# Shaping a nanobody against a polyketide cyclase/dehydrase

A proline in a loop marks this site on a polyketide cyclase/dehydrase from Prymnesiophyceae, with acidic and hydrophobic residues nearby. The binder was a nanobody, numbered here sequentially along its chain. All structures and binding outcomes were computed, not measured.

Target sequence: MGVHVRTDDVRATPARIWSACFTDMKWETWDPDVVELANVQGGLVDGGSFDFIMKEGPVKRVPCKLSNVNEAESLTFSGRAMGGLLTFKGTVELKPKEGTSTTITYTFELGGCVGGLAGNSKAVVGGVEQGLANMKSLSEA

Starting nanobody: QVQLQESGGGLVQPGGSLRLSCAASGTIGGLILGGWYRQAPGKERELVASILLDIKREYAESVEGRFTISRDNVKNTLYLQMNSLKPEDTAMYYCRDFLEKSWGQGTQVTVSS

Predicted structure:
Amino acid sequence: MGVHVRTDDVRATPARIWSACFTDMKWETWDPDVVELANVQGGLVDGGSFDFIMKEGPVKRVPCKLSNVNEAESLTFSGRAMGGLLTFKGTVELKPKEGTSTTITYTFELGGCVGGLAGNSKAVVGGVEQGLANMKSLSEA
Amino acid sequence: QVQLQESGGGLVQPGGSLRLSCAASGTIGGLILGGWYRQAPGKERELVASILLDIKREYAESVEGRFTISRDNVKNTLYLQMNSLKPEDTAMYYCRDFLEKSWGQGTQVTVSS
């Protein structure tokens, strides 16, 4: 199965990145496949949950849970759809660098039956790459 | 890398039937999560039906009960059986591979009133 990891340096502090991309629960500002989050419960905390509302595809609403949420350091999001035929896990890690820069590592894996067949598909790879690029642009604005 | 080729469109009378086909080439795993969209003149492209492998299907309300999506896992081919066609079904129909983010060139369906 393909775990996709992308890393980039961003000219912003970890706190700036966190507030720009995650604090307001406006996932759609950087994730190209998301229209909005719905049913947000708990906010940006361990055990928080929400539904992704997807821009395209047969599965419009995808439940998601947050874990390993450490403010301005890391978060993990994961879930399942189609009765578990599709699973996913993503991780964002922020490591301070010299000056006001931060290294972002964005990791994503598609699992389940769909992940076994298409975990390296253009949608998965492109989503990780564009998502990281968007986080960078948003944070440096 | 996935290339999609639609066929089976044409002119048909109201109440008639057509079967659209979409063949995937260029990669082994084409159309694992596939669908059919349609676009009438002056309208936005809309999802008509989708399928995961040959096991989970979804339909737009406007075509439920009249259209059937299916997939041949051996041929990597997606089908849309369209029955009880209406003038409002007139559109260009496009095959979509959701995971490879590929579109076919489209096939025209015209239902004469």

The nanobody began with Leu33, Ser50 and Phe98 against the target's Pro58, and its CDR2 loop on a hydrophobic patch including Met82, Leu85 and Val114. In CDR3, Arg96 and Lys101 formed salt bridges with the target's Glu56 and Asp33, respectively. Every edit below was made in the nanobody.

## CDR2 and the hydrophobic patch

The first trial changed Ile51 to Val and Leu53 to Trp, and predicted affinity came out ahead of the start. Leu53 had rested only on the target's Leu117, whereas the broad tryptophan ring also covered Leu85, Cys113 and Val114. Val51 just grazed Pro58. The wider hydrophobic cover plausibly helped, although the edits were not tested separately. Both were carried forward.

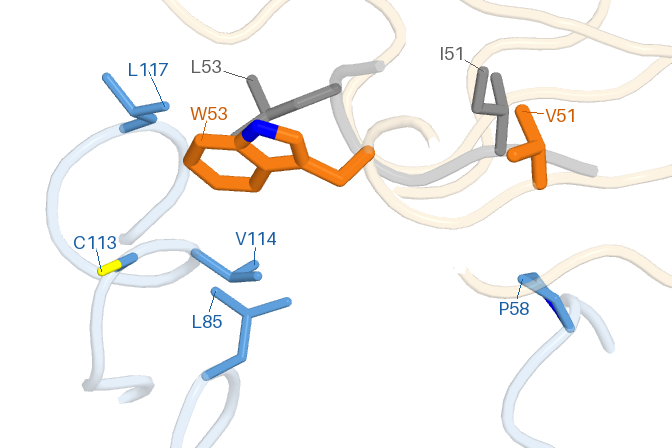
Leu53 to Trp and Ile51 to Val near the target's Pro58, Leu85, Cys113, Val114 and Leu117, with old side chains gray, new ones orange and target residues blue. The close-ups each come from a single predicted structure, whose polar contacts are dashed; only those that persist from model to model count as bonds in the text.

With Ser50 to His, Val51 to Arg and Leu99 to Phe, the binder lost a great deal of predicted affinity. Phe99 kept its backbone hydrogen bonds to the target's Lys122 and Ala123 and added packing on Val114, Ala118 and Ser121. However, the bulkier His50 lost serine's contact with Pro58, Arg51 found no steady partner, and Trp53 left the target's Leu85. Those losses may have outweighed the gains.

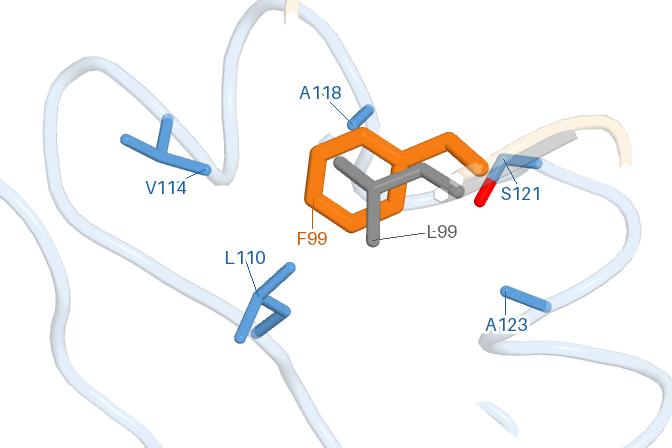
Leu99 to Phe beside the target's Val114, Ala118, Ser121 and Ala123.

## CDR3 and the acidic residues

The short version for Trp53 to Phe, Phe98 to Asp and Lys101 to Arg: much weaker predicted binding, with no reliable pose. Phe98 had lain across the target's Glu56, Gly57 and Pro58. Aspartate would remove that ring and bring negative charge toward Glu56, a possible cause, though the other edits could have contributed.

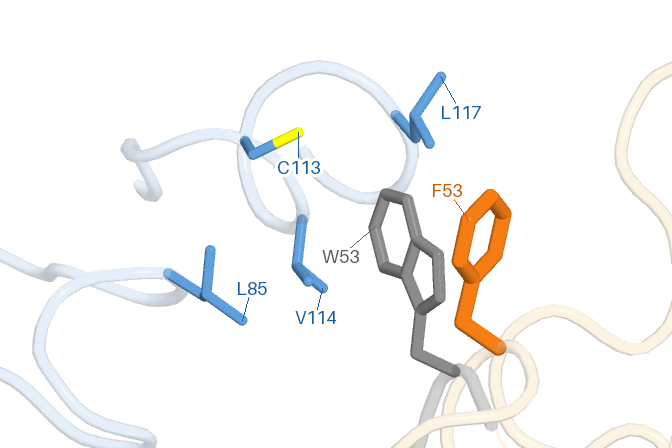
Trp53 to Phe with the target's Leu85, Cys113, Val114 and Leu117.

By the model's reckoning, the variant with Ile28 to Asp and Arg96 to Lys was a far weaker binder than the best design so far. It could not be placed confidently. Ile28, in CDR1, had only brushed the target's Leu117, and lysine preserved the charge that paired with Glu56, so the old contacts offered little explanation.

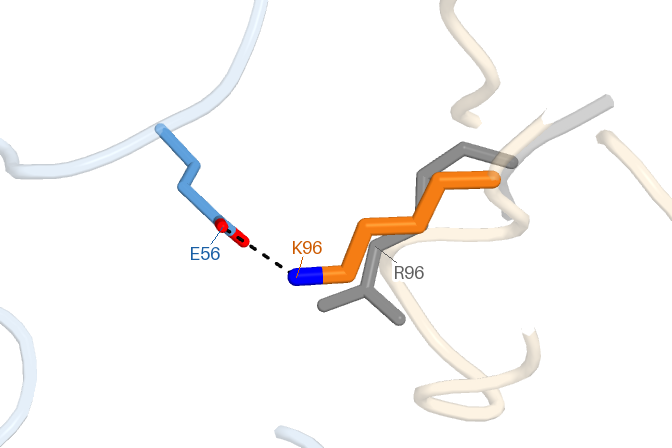
Arg96 to Lys beside the target's Glu56.

## Around the target's Pro58

Carrying Ile32 to Thr, Leu33 to Thr and Ser50 to Ala, the modelled complex appeared far less stable and had no dependable pose. Leu33 and Ser50 had both packed on the target's Pro58, while Ile32 lightly touched Val114, Leu117 and Ala118. All the replacements were smaller, and the threonines more polar, which may have left these nonpolar surfaces poorly covered.

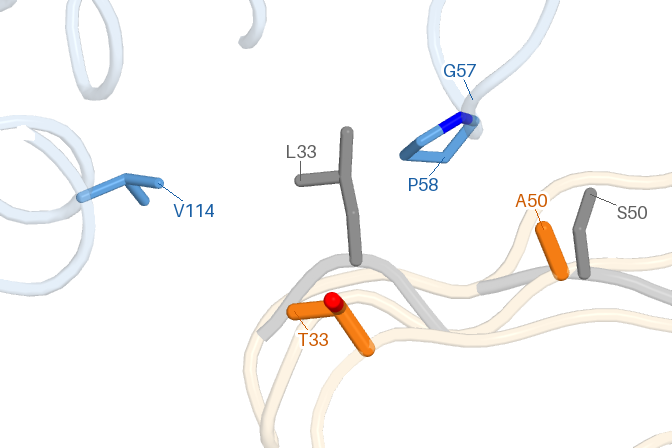
Leu33 to Thr and Ser50 to Ala near the target's Gly57, Pro58 and Val114.

Scoring of Leu33 to Tyr with Leu52 to His placed predicted binding far below the best design so far. No convincing pose emerged. The leucines had rested on the target's Pro58 and Leu85, respectively, and rigid rings bearing polar groups may have fitted those surfaces badly.

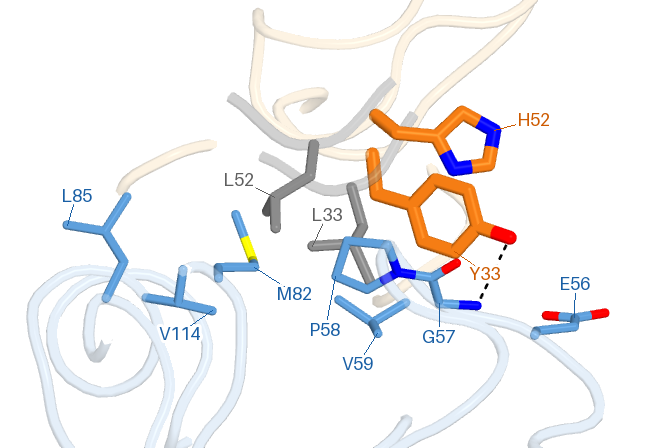
Leu52 to His and Leu33 to Tyr near the target's Pro58, Met82 and Leu85.

For Ser50 to Val, Leu52 to Phe and Glu100 to Lys, predicted affinity came out far behind, and the pose was uncertain. The original residues had touched the target's Pro58, Leu85 and Ser121, respectively. Valine and phenylalanine offered more hydrophobic surface but may have crowded the interface. Their effects could not be separated from the charge reversal.

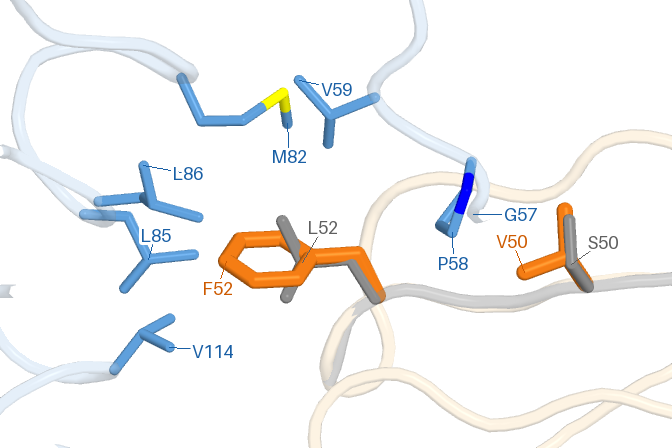
Leu52 to Phe and Ser50 to Val, laid onto the earlier design's pose, near the target's Pro58, Met82 and Leu85.

With Leu31 to Ile and Glu58 to Ile, the binder gained predicted affinity. Position 31 made no steady contact either way. The binder's Glu58 had lain against the target's Pro58, whereas isoleucine packed on Met82, a natural partner for a hydrocarbon side chain.

The pose also shifted. The binder's Leu33 reached Met82, framework Leu47 met Pro58, and Tyr37 hydrogen-bonded to the backbone of Gly57, while Trp53 gave up its packing on Leu85, Val114 and Leu117. The gain may have reflected this whole rearrangement. Both edits were kept.

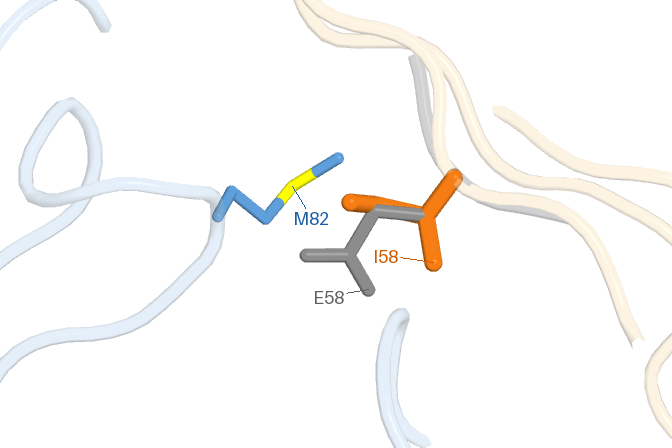
Glu58 to Ile beside the target's Met82, with the old binder laid onto the new pose.

## CDR1 and the contacts of CDR3

The short version for Gly29 to Lys, Gly30 to Pro and Arg96 to Lys: likely better binding, as modelled. Lys96 retained the salt bridge to the target's Glu56 and also packed against it, while the binder's Ile32 settled on Val114. Positions 29 and 30 had no steady contacts before or after, but replacing flexible glycines may have stiffened CDR1. Since Lys96 had also appeared in an earlier, much weaker prediction, its value probably depended on context. All three edits were carried forward.

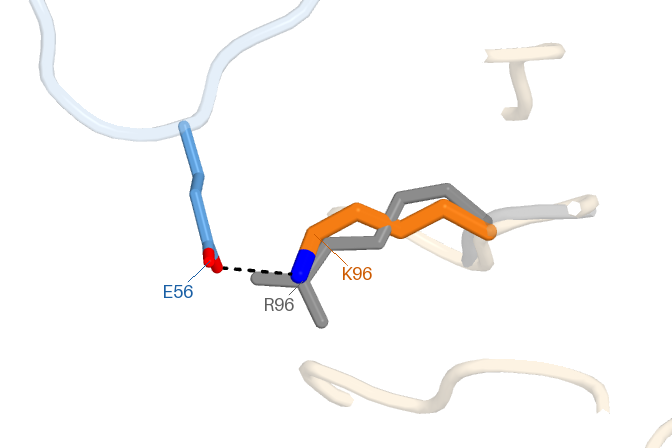
Arg96 to Lys with the target's Glu56.

By the model's reckoning, Val51 to Phe, Lys56 to Trp and Phe98 to Leu made a far weaker binder, without a trustworthy pose. Val51 had grazed the target's Met82, and the binder's Lys56 had packed on Met82 and Leu85. Large rings might have crowded that patch, while Leu98 lacked the flat face that had covered the target's Glu56, Gly57 and Pro58.

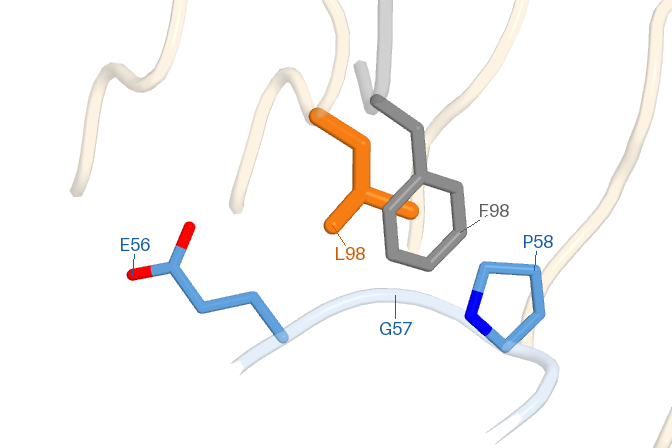
Phe98 to Leu beside the target's Glu56, Gly57 and Pro58.

Carrying Ile55 to Lys and Leu99 to Asn, the modelled complex appeared much less stable, and its arrangement was unresolved. Ile55 had packed on the target's Leu85 and Cys113, an unwelcoming place for a charge. Leu99 had bonded to Lys122 and Ala123 through its backbone, which asparagine could in principle also do.

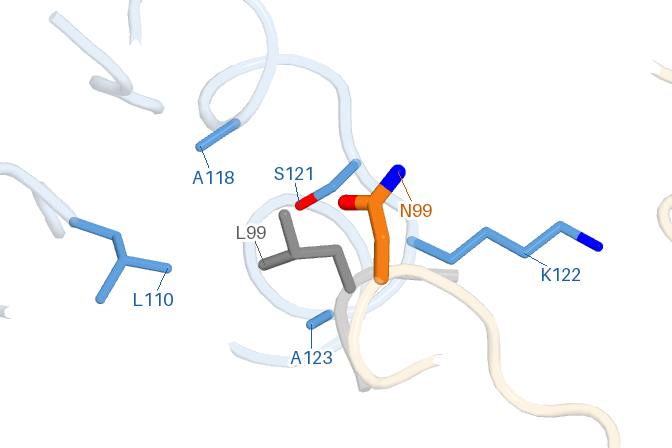
Leu99 to Asn, laid onto the earlier design's pose, near the target's Ser121, Lys122 and Ala123.

Scoring of Ile28 to Asp with Gly34 to Ala placed predicted binding about level with the best design so far. Neither position touched the target steadily before or after, though Ile32 lost its packing on the target's Val114. Asp28 thus seemed tolerable in this setting, but the edits were not kept.

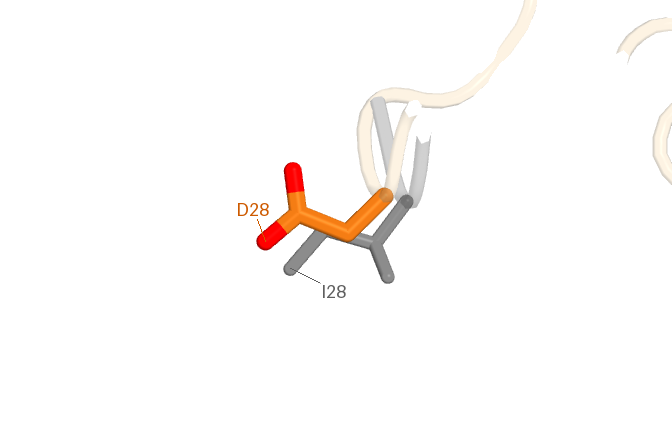
Ile28 to Asp, with no target residue close enough to be drawn.

## The edges of the site

For Trp53 to Met and Ile58 to Tyr, predicted affinity came out behind. Met53 packed on the target's Val114 but lacked tryptophan's hydrogen bond to the Cys113 backbone. Tyr58 lay on Val59 instead of Met82. Despite new contacts from Tyr37 and Leu52, the salt bridge from Lys101 to the target's Asp33 disappeared, suggesting that the disturbance spread beyond CDR2.

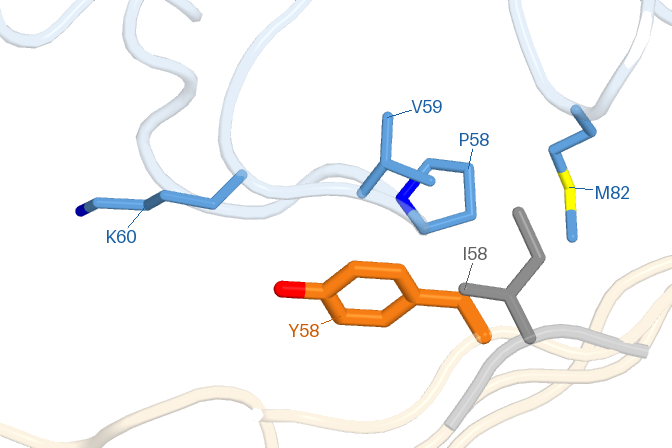
Ile58 to Tyr near the target's Pro58, Val59, Lys60 and Met82.

With Glu100 to Asp and Lys101 to Thr, the binder lost predicted affinity. Glu100 had only skimmed the target, but Lys101 had paired with the target's Asp33 and packed on Lys122 and Ala123. Neither shorter replacement made steady contact, and the pose shifted, costing Trp53 its hydrogen bond. Losing lysine's charge and reach was a plausible cause.

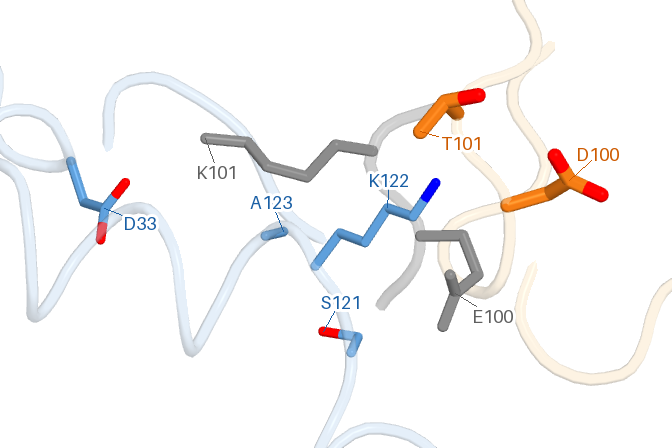
Lys101 to Thr and Glu100 to Asp near the target's Asp33, Ser121, Lys122 and Ala123.

## Around the target's Met82

The short version for Ile32 to Phe, Leu33 to Val and Ile58 to Thr: far worse predicted binding, with no credible pose. The binder's Leu33 had spanned Pro58, Met82 and Leu86, and its Ile58 had also covered Met82. Smaller side chains may have fallen short, while Phe32 added bulk where isoleucine had met the target's Val114.

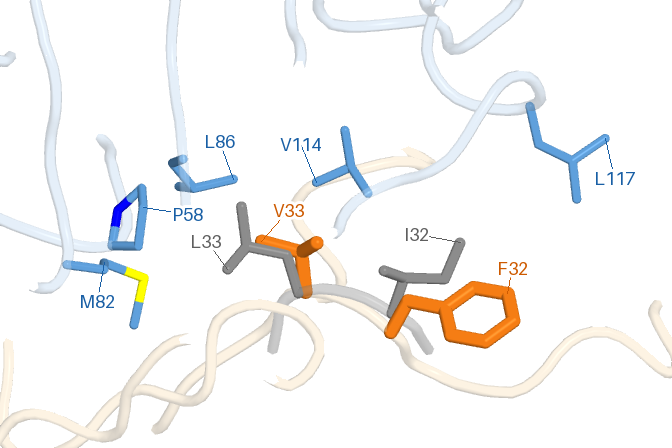
Leu33 to Val and Ile32 to Phe, laid onto the earlier design's pose, near the target's Pro58, Met82, Leu86 and Val114.

By the model's reckoning, Leu33 to Ile with Leu52 to Tyr made a much weaker binder that could not be positioned reliably. Leu52 had nestled among the target's Met82, Leu85, Leu86 and Cys113, where tyrosine may have been too large. Isoleucine matched Leu33 in size, but its different branching may have altered the fit against Pro58.

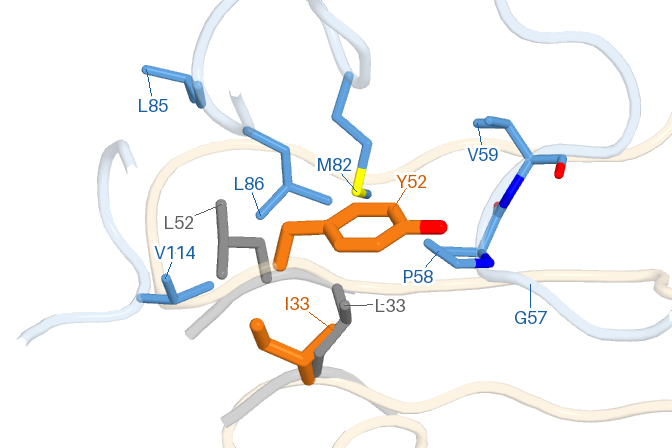
Leu52 to Tyr and Leu33 to Ile, laid onto the earlier design's pose, near the target's Pro58, Met82, Leu85 and Leu86.

## What this target wants

The best design overall came from the ninth trial and carried Lys29, Pro30, Ile31, Val51, Trp53, Ile58 and Lys96. It was predicted to bind far better than the start, with moderate confidence in its interface.

Final nanobody: QVQLQESGGGLVQPGGSLRLSCAASGTIKPIILGGWYRQAPGKERELVASVLWDIKRIYAESVEGRFTISRDNVKNTLYLQMNSLKPEDTAMYYCKDFLEKSWGQGTQVTVSS

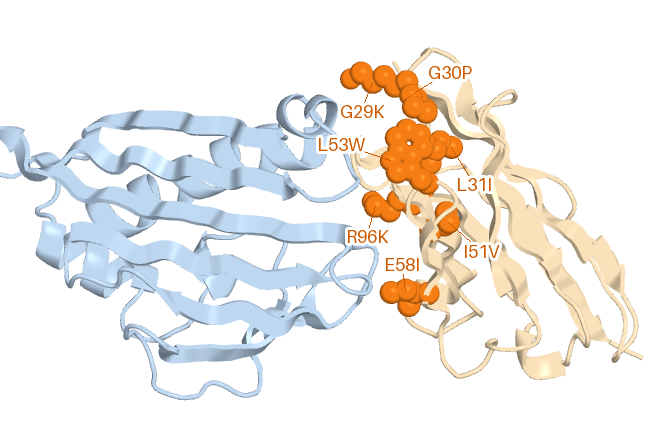
The final complex, with the target pale blue, the binder pale orange and side chains that differ from the start as orange spheres.

The predictions favored aliphatic side chains on the target's hydrophobic patch, supplied by the binder's Ile32, Leu33, Leu52, Ile55 and Ile58, with Trp53 hydrogen-bonding at the edge. Around the target's Pro58, they favored a small, polar Ser50 and an aromatic Phe98, supported by framework Tyr37 and Leu47. In CDR3, they favored long, positive side chains at 96 and 101 for the target's Glu56 and Asp33, with the backbone of Leu99 bonded to Lys122 and Ala123.

Because edits came in groups, the cautions are tentative. The predictions argued against rings at binder position 52, replacing Leu33, Ser50 or Phe98, putting charge at 55, and trading Lys101 for a short, neutral residue.